# Designing a minibinder against a MarR family regulator

The target is a MarR family transcriptional regulator from Actinomycetota, or possibly one domain of it. Its site combines a helical surface with an adjoining loop.

Target sequence: MTTDGTGDPPWLDETEQAVWRQYISVMRLLPDRLSASLSRAHGLTLIDYEVLARLSEAPLRRMRMTELAEGALLSKSRLSHQISRMEKEGLVRREPCETDGRGFFAVLTDQGWDKLLASVPLHVRDVRESFISPLSREQLVALGDALDVIGKGLEPGRG

Starting minibinder, 92 residues: MSAYEIIEEKHKKLKELIKKYDFGGDLEDIAWAVNQVAFYARIKNPDVDVKSVASKLAKLVELLEENGKLTEEARKLAKEIIEEAKKFRRMI

Folding the sequences together gives this model.
Amino acid sequence: MTTDGTGDPPWLDETEQAVWRQYISVMRLLPDRLSASLSRAHGLTLIDYEVLARLSEAPLRRMRMTELAEGALLSKSRLSHQISRMEKEGLVRREPCETDGRGFFAVLTDQGWDKLLASVPLHVRDVRESFISPLSREQLVALGDALDVIGKGLEPGRG
Amino acid sequence: MSAYEIIEEKHKKLKELIKKYDFGGDLEDIAWAVNQVAFYARIKNPDVDVKSVASKLAKLVELLEENGKLTEEARKLAKEIIEEAKKFRRMI
Repeated sequence: MTTDGTGDPPWLDETEQAVWRQYISVMRLLPDRLSASLSRAHGLTLIDYEVLARLSEAPLRRMRMTELAEGALLSKSRLSHQISRMEKEGLVRREPCETDGRGFFAVLTDQGWDKLLASVPLHVRDVRESFISPLSREQLVALGDALDVIGKGLEPGRG
Repeated sequence: MSAYEIIEEKHKKLKELIKKYDFGGDLEDIAWAVNQVAFYARIKNPDVDVKSVASKLAKLVELLEENGKLTEEARKLAKEIIEEAKKFRRMI
């Protein structure tokens, strides 16, 4: 039921509220669990893993800081702080962008590459066990369809 | 030298070639495909045909070094490597 134009907020009904609360709970619990597992076994946070993974997929194992921030859904300042911490650990390095003049690349080091690859089997098992295996095939497909619809509405500058 | 080691060696060479020559966007797709293969070869994913890709990559790099441009033969090998990389499943 919508309440558009009535002056009341468009309150969620009982089912909508339950689904919303379940989504919020999972989106808070799952990243914390994955990050704790990576940290315990490999000394990586989940954000560390995601940065390393994105850099590993880039053609030269490097990305402009602005591209990396956009892909990781981090502000430029949060990414800069993240990269500085990872650089101190030897996992990444900054390089000046010669063609940009003011920009930087984040570059995956050999140590960062090796650390990522060592952590992948655990992370795959964690995601399989925590997110994939609990769902039926029908539930997984339906979830994917729903997330695709919602996600497209959230993308800036669709077109 | 193992197929995995060949892939890593040739990836480094490809990075040098991309910096040395302007191949347009085509070599970026190849570099992506090589990263995928190196990723899955290192974790020993059973879907990876590491030896076939290593052989094709070695030939591709040889052709790029010899010609300094992307010849028709090199484009065919690149397409084959990219198509193999697309078969690999990645969690992230």

The target's helices contribute Y49, A53, S56 and E57, along with W113, D114, L116, L117, V120, P121, H123, V124 and V127. Its loop adds P59, L60 and R61. All structures and binding outcomes here are computed predictions, and none comes from an experiment.

Each step edits the template, the best binder so far. Edits always refer to binder residues.

## The binder's first two helices

The starting design cannot be placed reliably on the target, so its contacts are unknown. What happens with E8D in helix 1 and A31G in helix 2?

The variant scores below the template, and its placement stays uncertain. Aspartate and glycine both favor helices less than the residues they replace, which may loosen the fold.

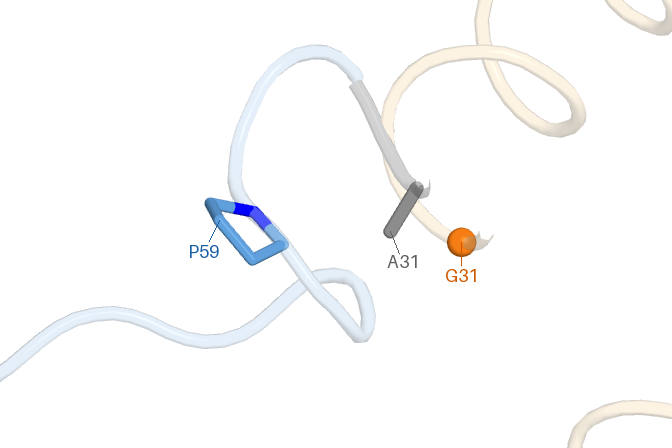
A31G near target P59, with the old side chain gray, the new one orange and target residues blue. In every panel, a dashed line is a polar contact in that particular model; the discussion ignores those that don't recur across predictions.

What about H11Q in helix 1 with R42V in helix 2, where neither old residue has a known partner?

This pair is predicted to impair binding. It removes a ring and a positive charge, but without a dependable pose, contacts cannot explain the result.

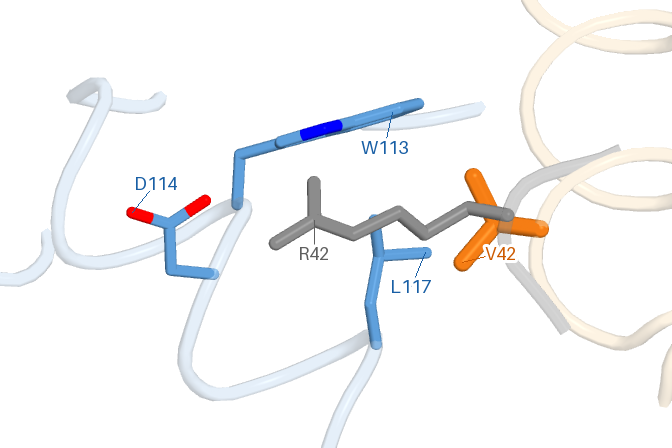
R42V beside target W113, D114 and L117.

How does H11L fare with M91Q, in the C-terminal loop, again with no known contacts beforehand?

It probably scores below the template and is set aside. The binder's position remains unresolved, as does the cause.

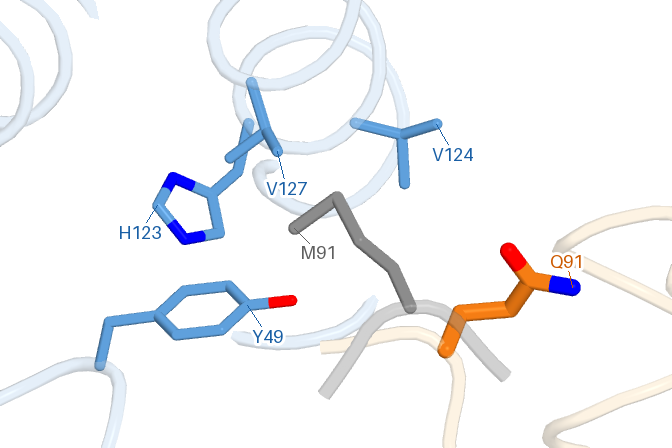
M91Q with target Y49, H123, V124 and V127.

Binder W32 and R42 likewise have no assigned partners. What do W32H and R42N do?

Predicted binding is impaired, and no trustworthy pose emerges. Smaller side chains might leave helix 2 less surface to offer, though that is conjecture.

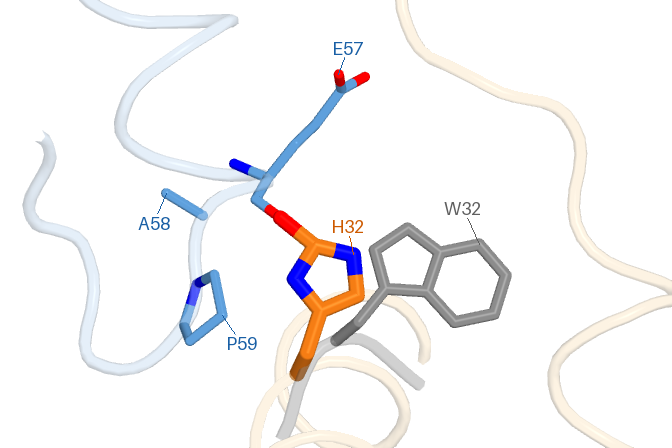
W32H near target E57, A58 and P59.

Suppose M91Q is paired with K15Y in helix 1, the contacts of both old residues being unknown. What follows?

The variant scores above the template and replaces it. A defined pose appears: binder Y15 rests against target L60 and R62 and hydrogen-bonds to R62 and E95, while binder Q91 just grazes target V124. Tyrosine may suit this arginine-bearing patch better than a positive lysine does. Since M91Q also accompanied H11L, the difference between those variants lies in gaining Y15, keeping H11, or both.

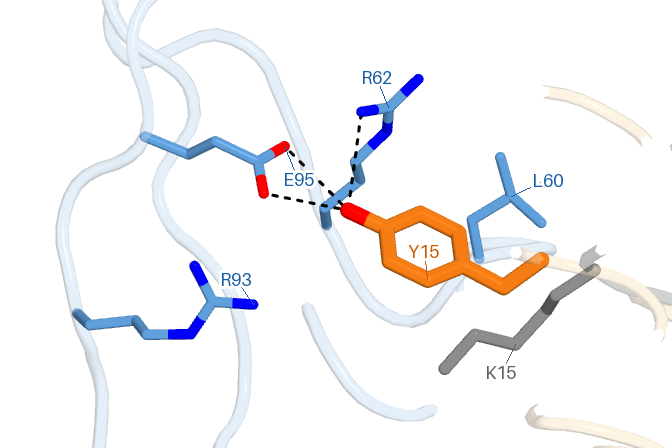
K15Y among target L60, R62, R93 and E95.

## The contact face of helix 2

Binder N35 hydrogen-bonds to target R61 and the backbone of A58 and P59, while binder I92 lies against target H123, V124 and V127. What comes of N35W with I92Y?

The design scores far below the template and loses its defined pose. Tryptophan cannot reproduce asparagine's hydrogen-bond network, and either new ring may be too bulky.

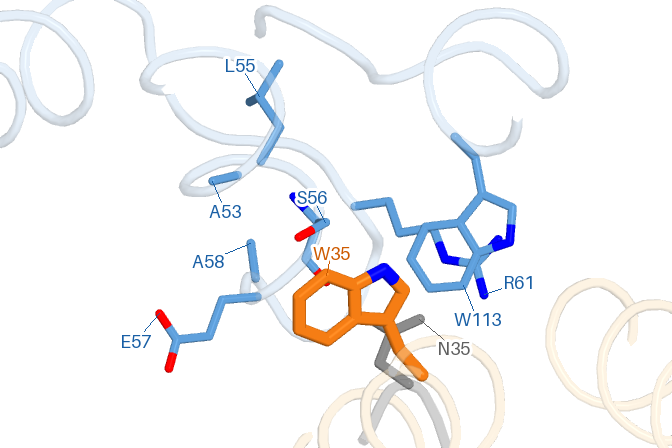
N35W laid onto the earlier design's pose, near target S56, E57, A58, R61 and W113.

Binder F39 covers target L117 and V120, and binder R42 touches L117 while forming a salt bridge with target D114. How do F39R and R42I fare?

They are predicted to impair binding severely, and the binder can no longer be placed reliably. A likely reason is that charge lands on a hydrophobic patch while D114 loses its partner.

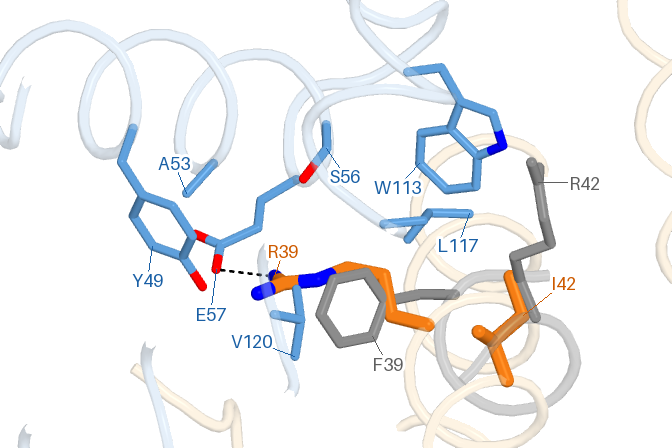
F39R and R42I with target residues including E57, W113, L117 and V120.

Binder A38 meets target W113, and binder I43 meets target V120. What is the effect of A38M with I43Y?

This step scores far below the template, with no settled pose. Both edits add bulk and could hold the helix off the target, though their effects cannot be separated.

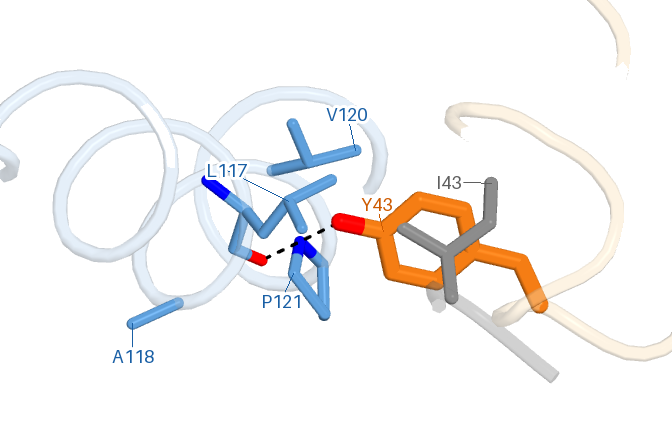
I43Y beside target L117, A118, V120 and P121.

What if I43L changes that same contact with target V120, while G25K alters a loop residue with no steady partner?

Binding is predicted to improve, and both edits enter the template. Binder L43 reaches target L117 and P121 as well as V120, whereas K25 makes no lasting contact. Leucine's branching may fit this patch better, but the edit is not isolated. Helix 1 also adjusts: binder H11 trades a backbone bond with target P59 for contact with W113, and binder E8 loses its links to target R61 and W113.

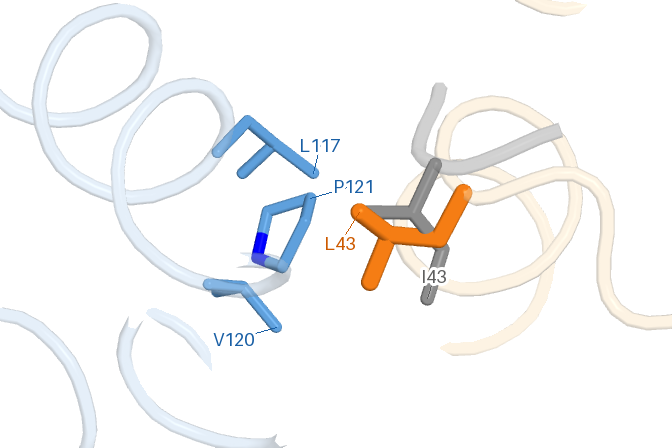
I43L with target L117, V120 and P121.

## The C-terminal loop

Binder I92 sits against target H123, V124 and V127, its backbone hydrogen-bonded to Y49. What does I92V do alone?

It scores above the template and is carried forward. Valine keeps the same packing partners, though the Y49 bond is absent here. Elsewhere, binder H11 and N35 gain hydrogen bonds to target R61, and binder Q36 gains one to the target's S56 backbone. A slightly smaller hydrophobic end may let the whole binder settle more comfortably.

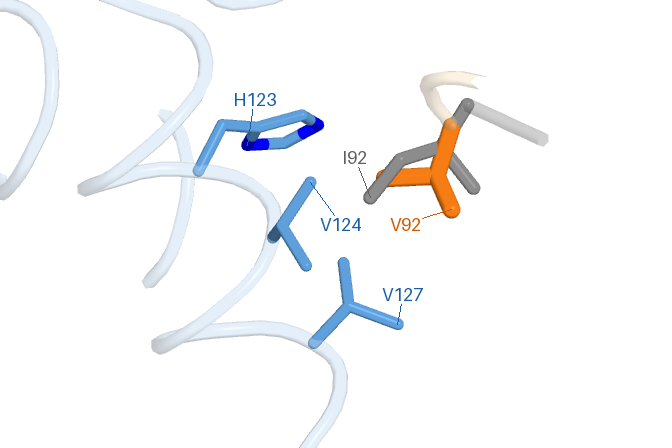
I92V against target H123, V124 and V127.

Binder Y15 now hydrogen-bonds to the backbone of target L60. Binder Q91 bonds to target Y49, S56 and E57 and touches A53 and V120. Where do Y15M and Q91M leave the design?

They are predicted to improve binding, giving a new template. Binder M15 has no persistent contact, while M91 nestles among target A53, E57, L116 and V120. Burying methionine may be worth more than glutamine's hydrogen bonds, which compete with water. Binder A31 also gains contact with target L60, so the edit at 15 may contribute too.

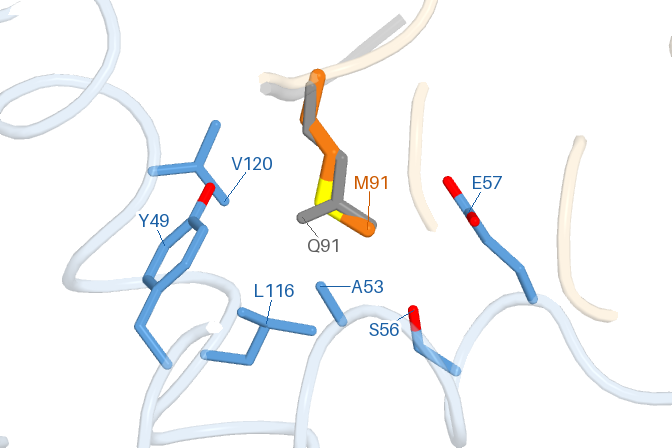
Q91M amid target Y49, A53, S56, E57, L116 and V120.

With binder M91 in that pocket and L43 on target L117, V120 and P121, what results from L43W and M91Y?

The variant scores far below the template, and the pose shifts. Binder W43 keeps leucine's partners, but Y91 has no stable contact, and binder L27 and A31 leave target L60. The pocket may not accommodate a rigid ring, or tryptophan may lever the helix aside.

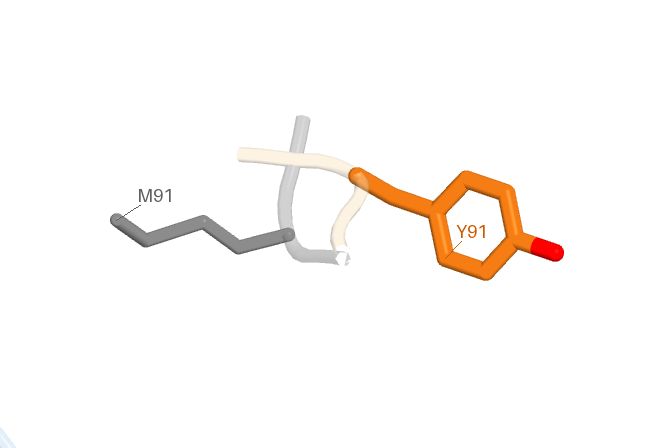
M91Y with the old binder laid onto the new pose and no target residue near enough to draw.

## The target's loop and the rim of the site

Binder A31 rests on target L60. How does A31E compare?

It scores below the template. Glutamate keeps the contact and adds a hydrogen bond to the L60 backbone, but binder N35 stops packing against target R61 and binder R42 loses its salt bridge to target D114. Accommodating the longer, charged side chain seems to disturb contacts along the helix.

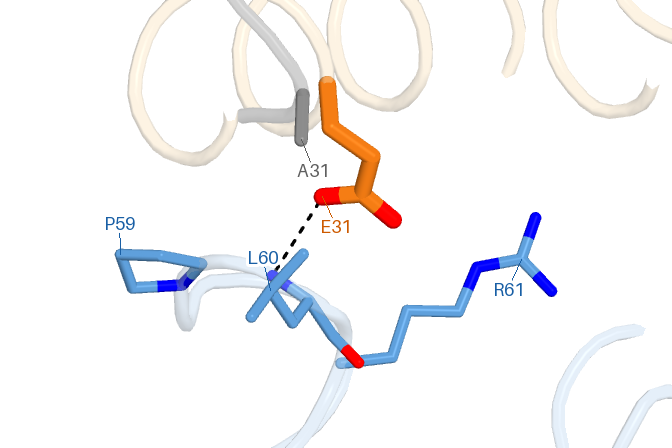
A31E beside target P59, L60 and R61.

Binder E28 touches target P59, and binder Q36 hydrogen-bonds to the target's S56 backbone. What do E28K and Q36M bring?

Together they are predicted to impair binding. Binder K28 still touches P59, while M36 leans on target E57 without the hydrogen bond. Losing that bond is a plausible cause, though the charge reversal at 28 may also matter.

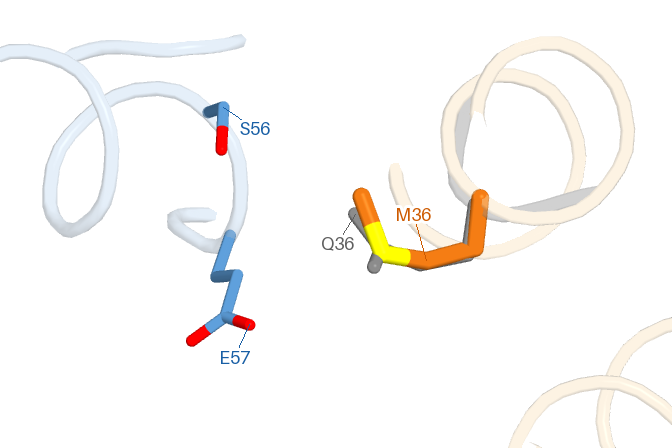
Q36M near target S56 and E57.

Binder R42 pairs with target D114 and lies on L117, while binder R90 only brushes target E57. What happens with R42V and R90K?

The pair scores far below the template. Binder V42 retains the L117 contact but cannot form the salt bridge, K90 stays marginal, and Q36 loses its bond to target S56. The missing charge pair is the likeliest explanation, although R42V is not tested alone.

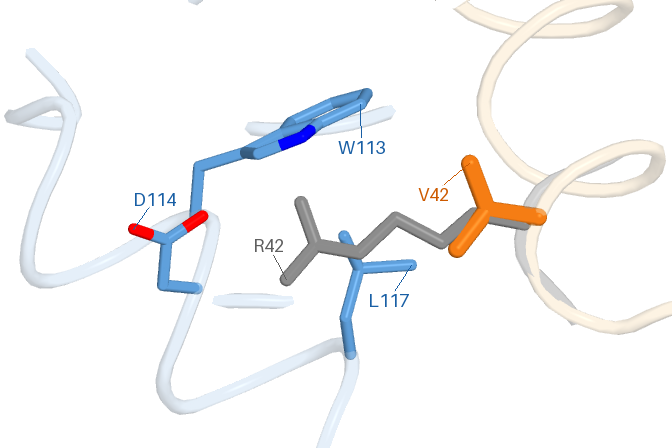
R42V with target W113, D114 and L117.

Binder L27 contacts target L60. Binder V92 contacts target H123, V124 and V127, and in this template its backbone bonds to Y49. How do L27F and V92Q turn out?

They are predicted to impair binding greatly. Binder F27 has no steady partner, A31 also loses target L60, and Q92 moves to target A53 and hydrogen-bonds to E57. A polar side chain probably suits the valine-rich patch poorly, and phenylalanine may fit awkwardly beside the loop.

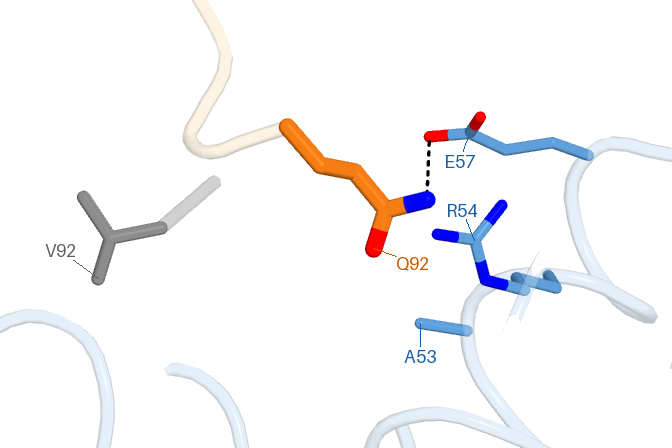
V92Q near target A53, R54 and E57, with the old binder laid onto the new pose.

## The whole interface

The best design is the template formed by Y15M and Q91M. It scores far above the start, and its interface is predicted with confidence. Its net edits are K15M, G25K, I43L and I92V, with methionine restored at 91.

Final sequence: MSAYEIIEEKHKKLMELIKKYDFGKDLEDIAWAVNQVAFYARLKNPDVDVKSVASKLAKLVELLEENGKLTEEARKLAKEIIEEAKKFRRMV

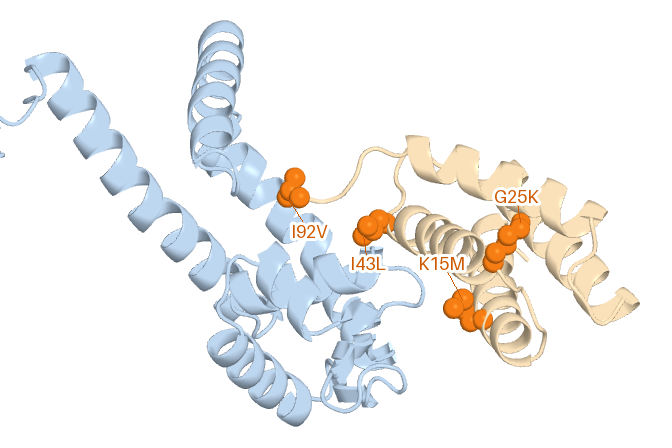
The final complex, with the target pale blue, the binder pale orange and side chains that differ from the start as orange spheres.

The predictions favor a hydrophobic center of closely fitted side chains. Binder F39 lays a ring across target W113, L116, L117 and V120, and L43 extends that cover to P121. In the binder's tail, a flexible methionine at 91 suits the pocket by target A53 and L116, and a compact valine at 92 suits target H123, V124 and V127. Binder L27 and the small A31 hold target L60, with binder E28 against target P59.

Around this center, the models favor specific polar partners: binder R42 for target D114, binder H11 and N35 for target R61, and binder W32 and Q36 for the target backbone at E57 and S56, respectively. Binder positions 15 and 25 make no steady contact.

The predictions disfavor glutamate at binder position 31. With less certainty, because the edits come in pairs, they also disfavor large rings at 27, 35, 43, 91 or 92, charge at 39, a polar side chain at 92, and removal of the arginine at 42. An added hydrogen bond appears to be poor compensation for disturbing the packing and charge pairing around it.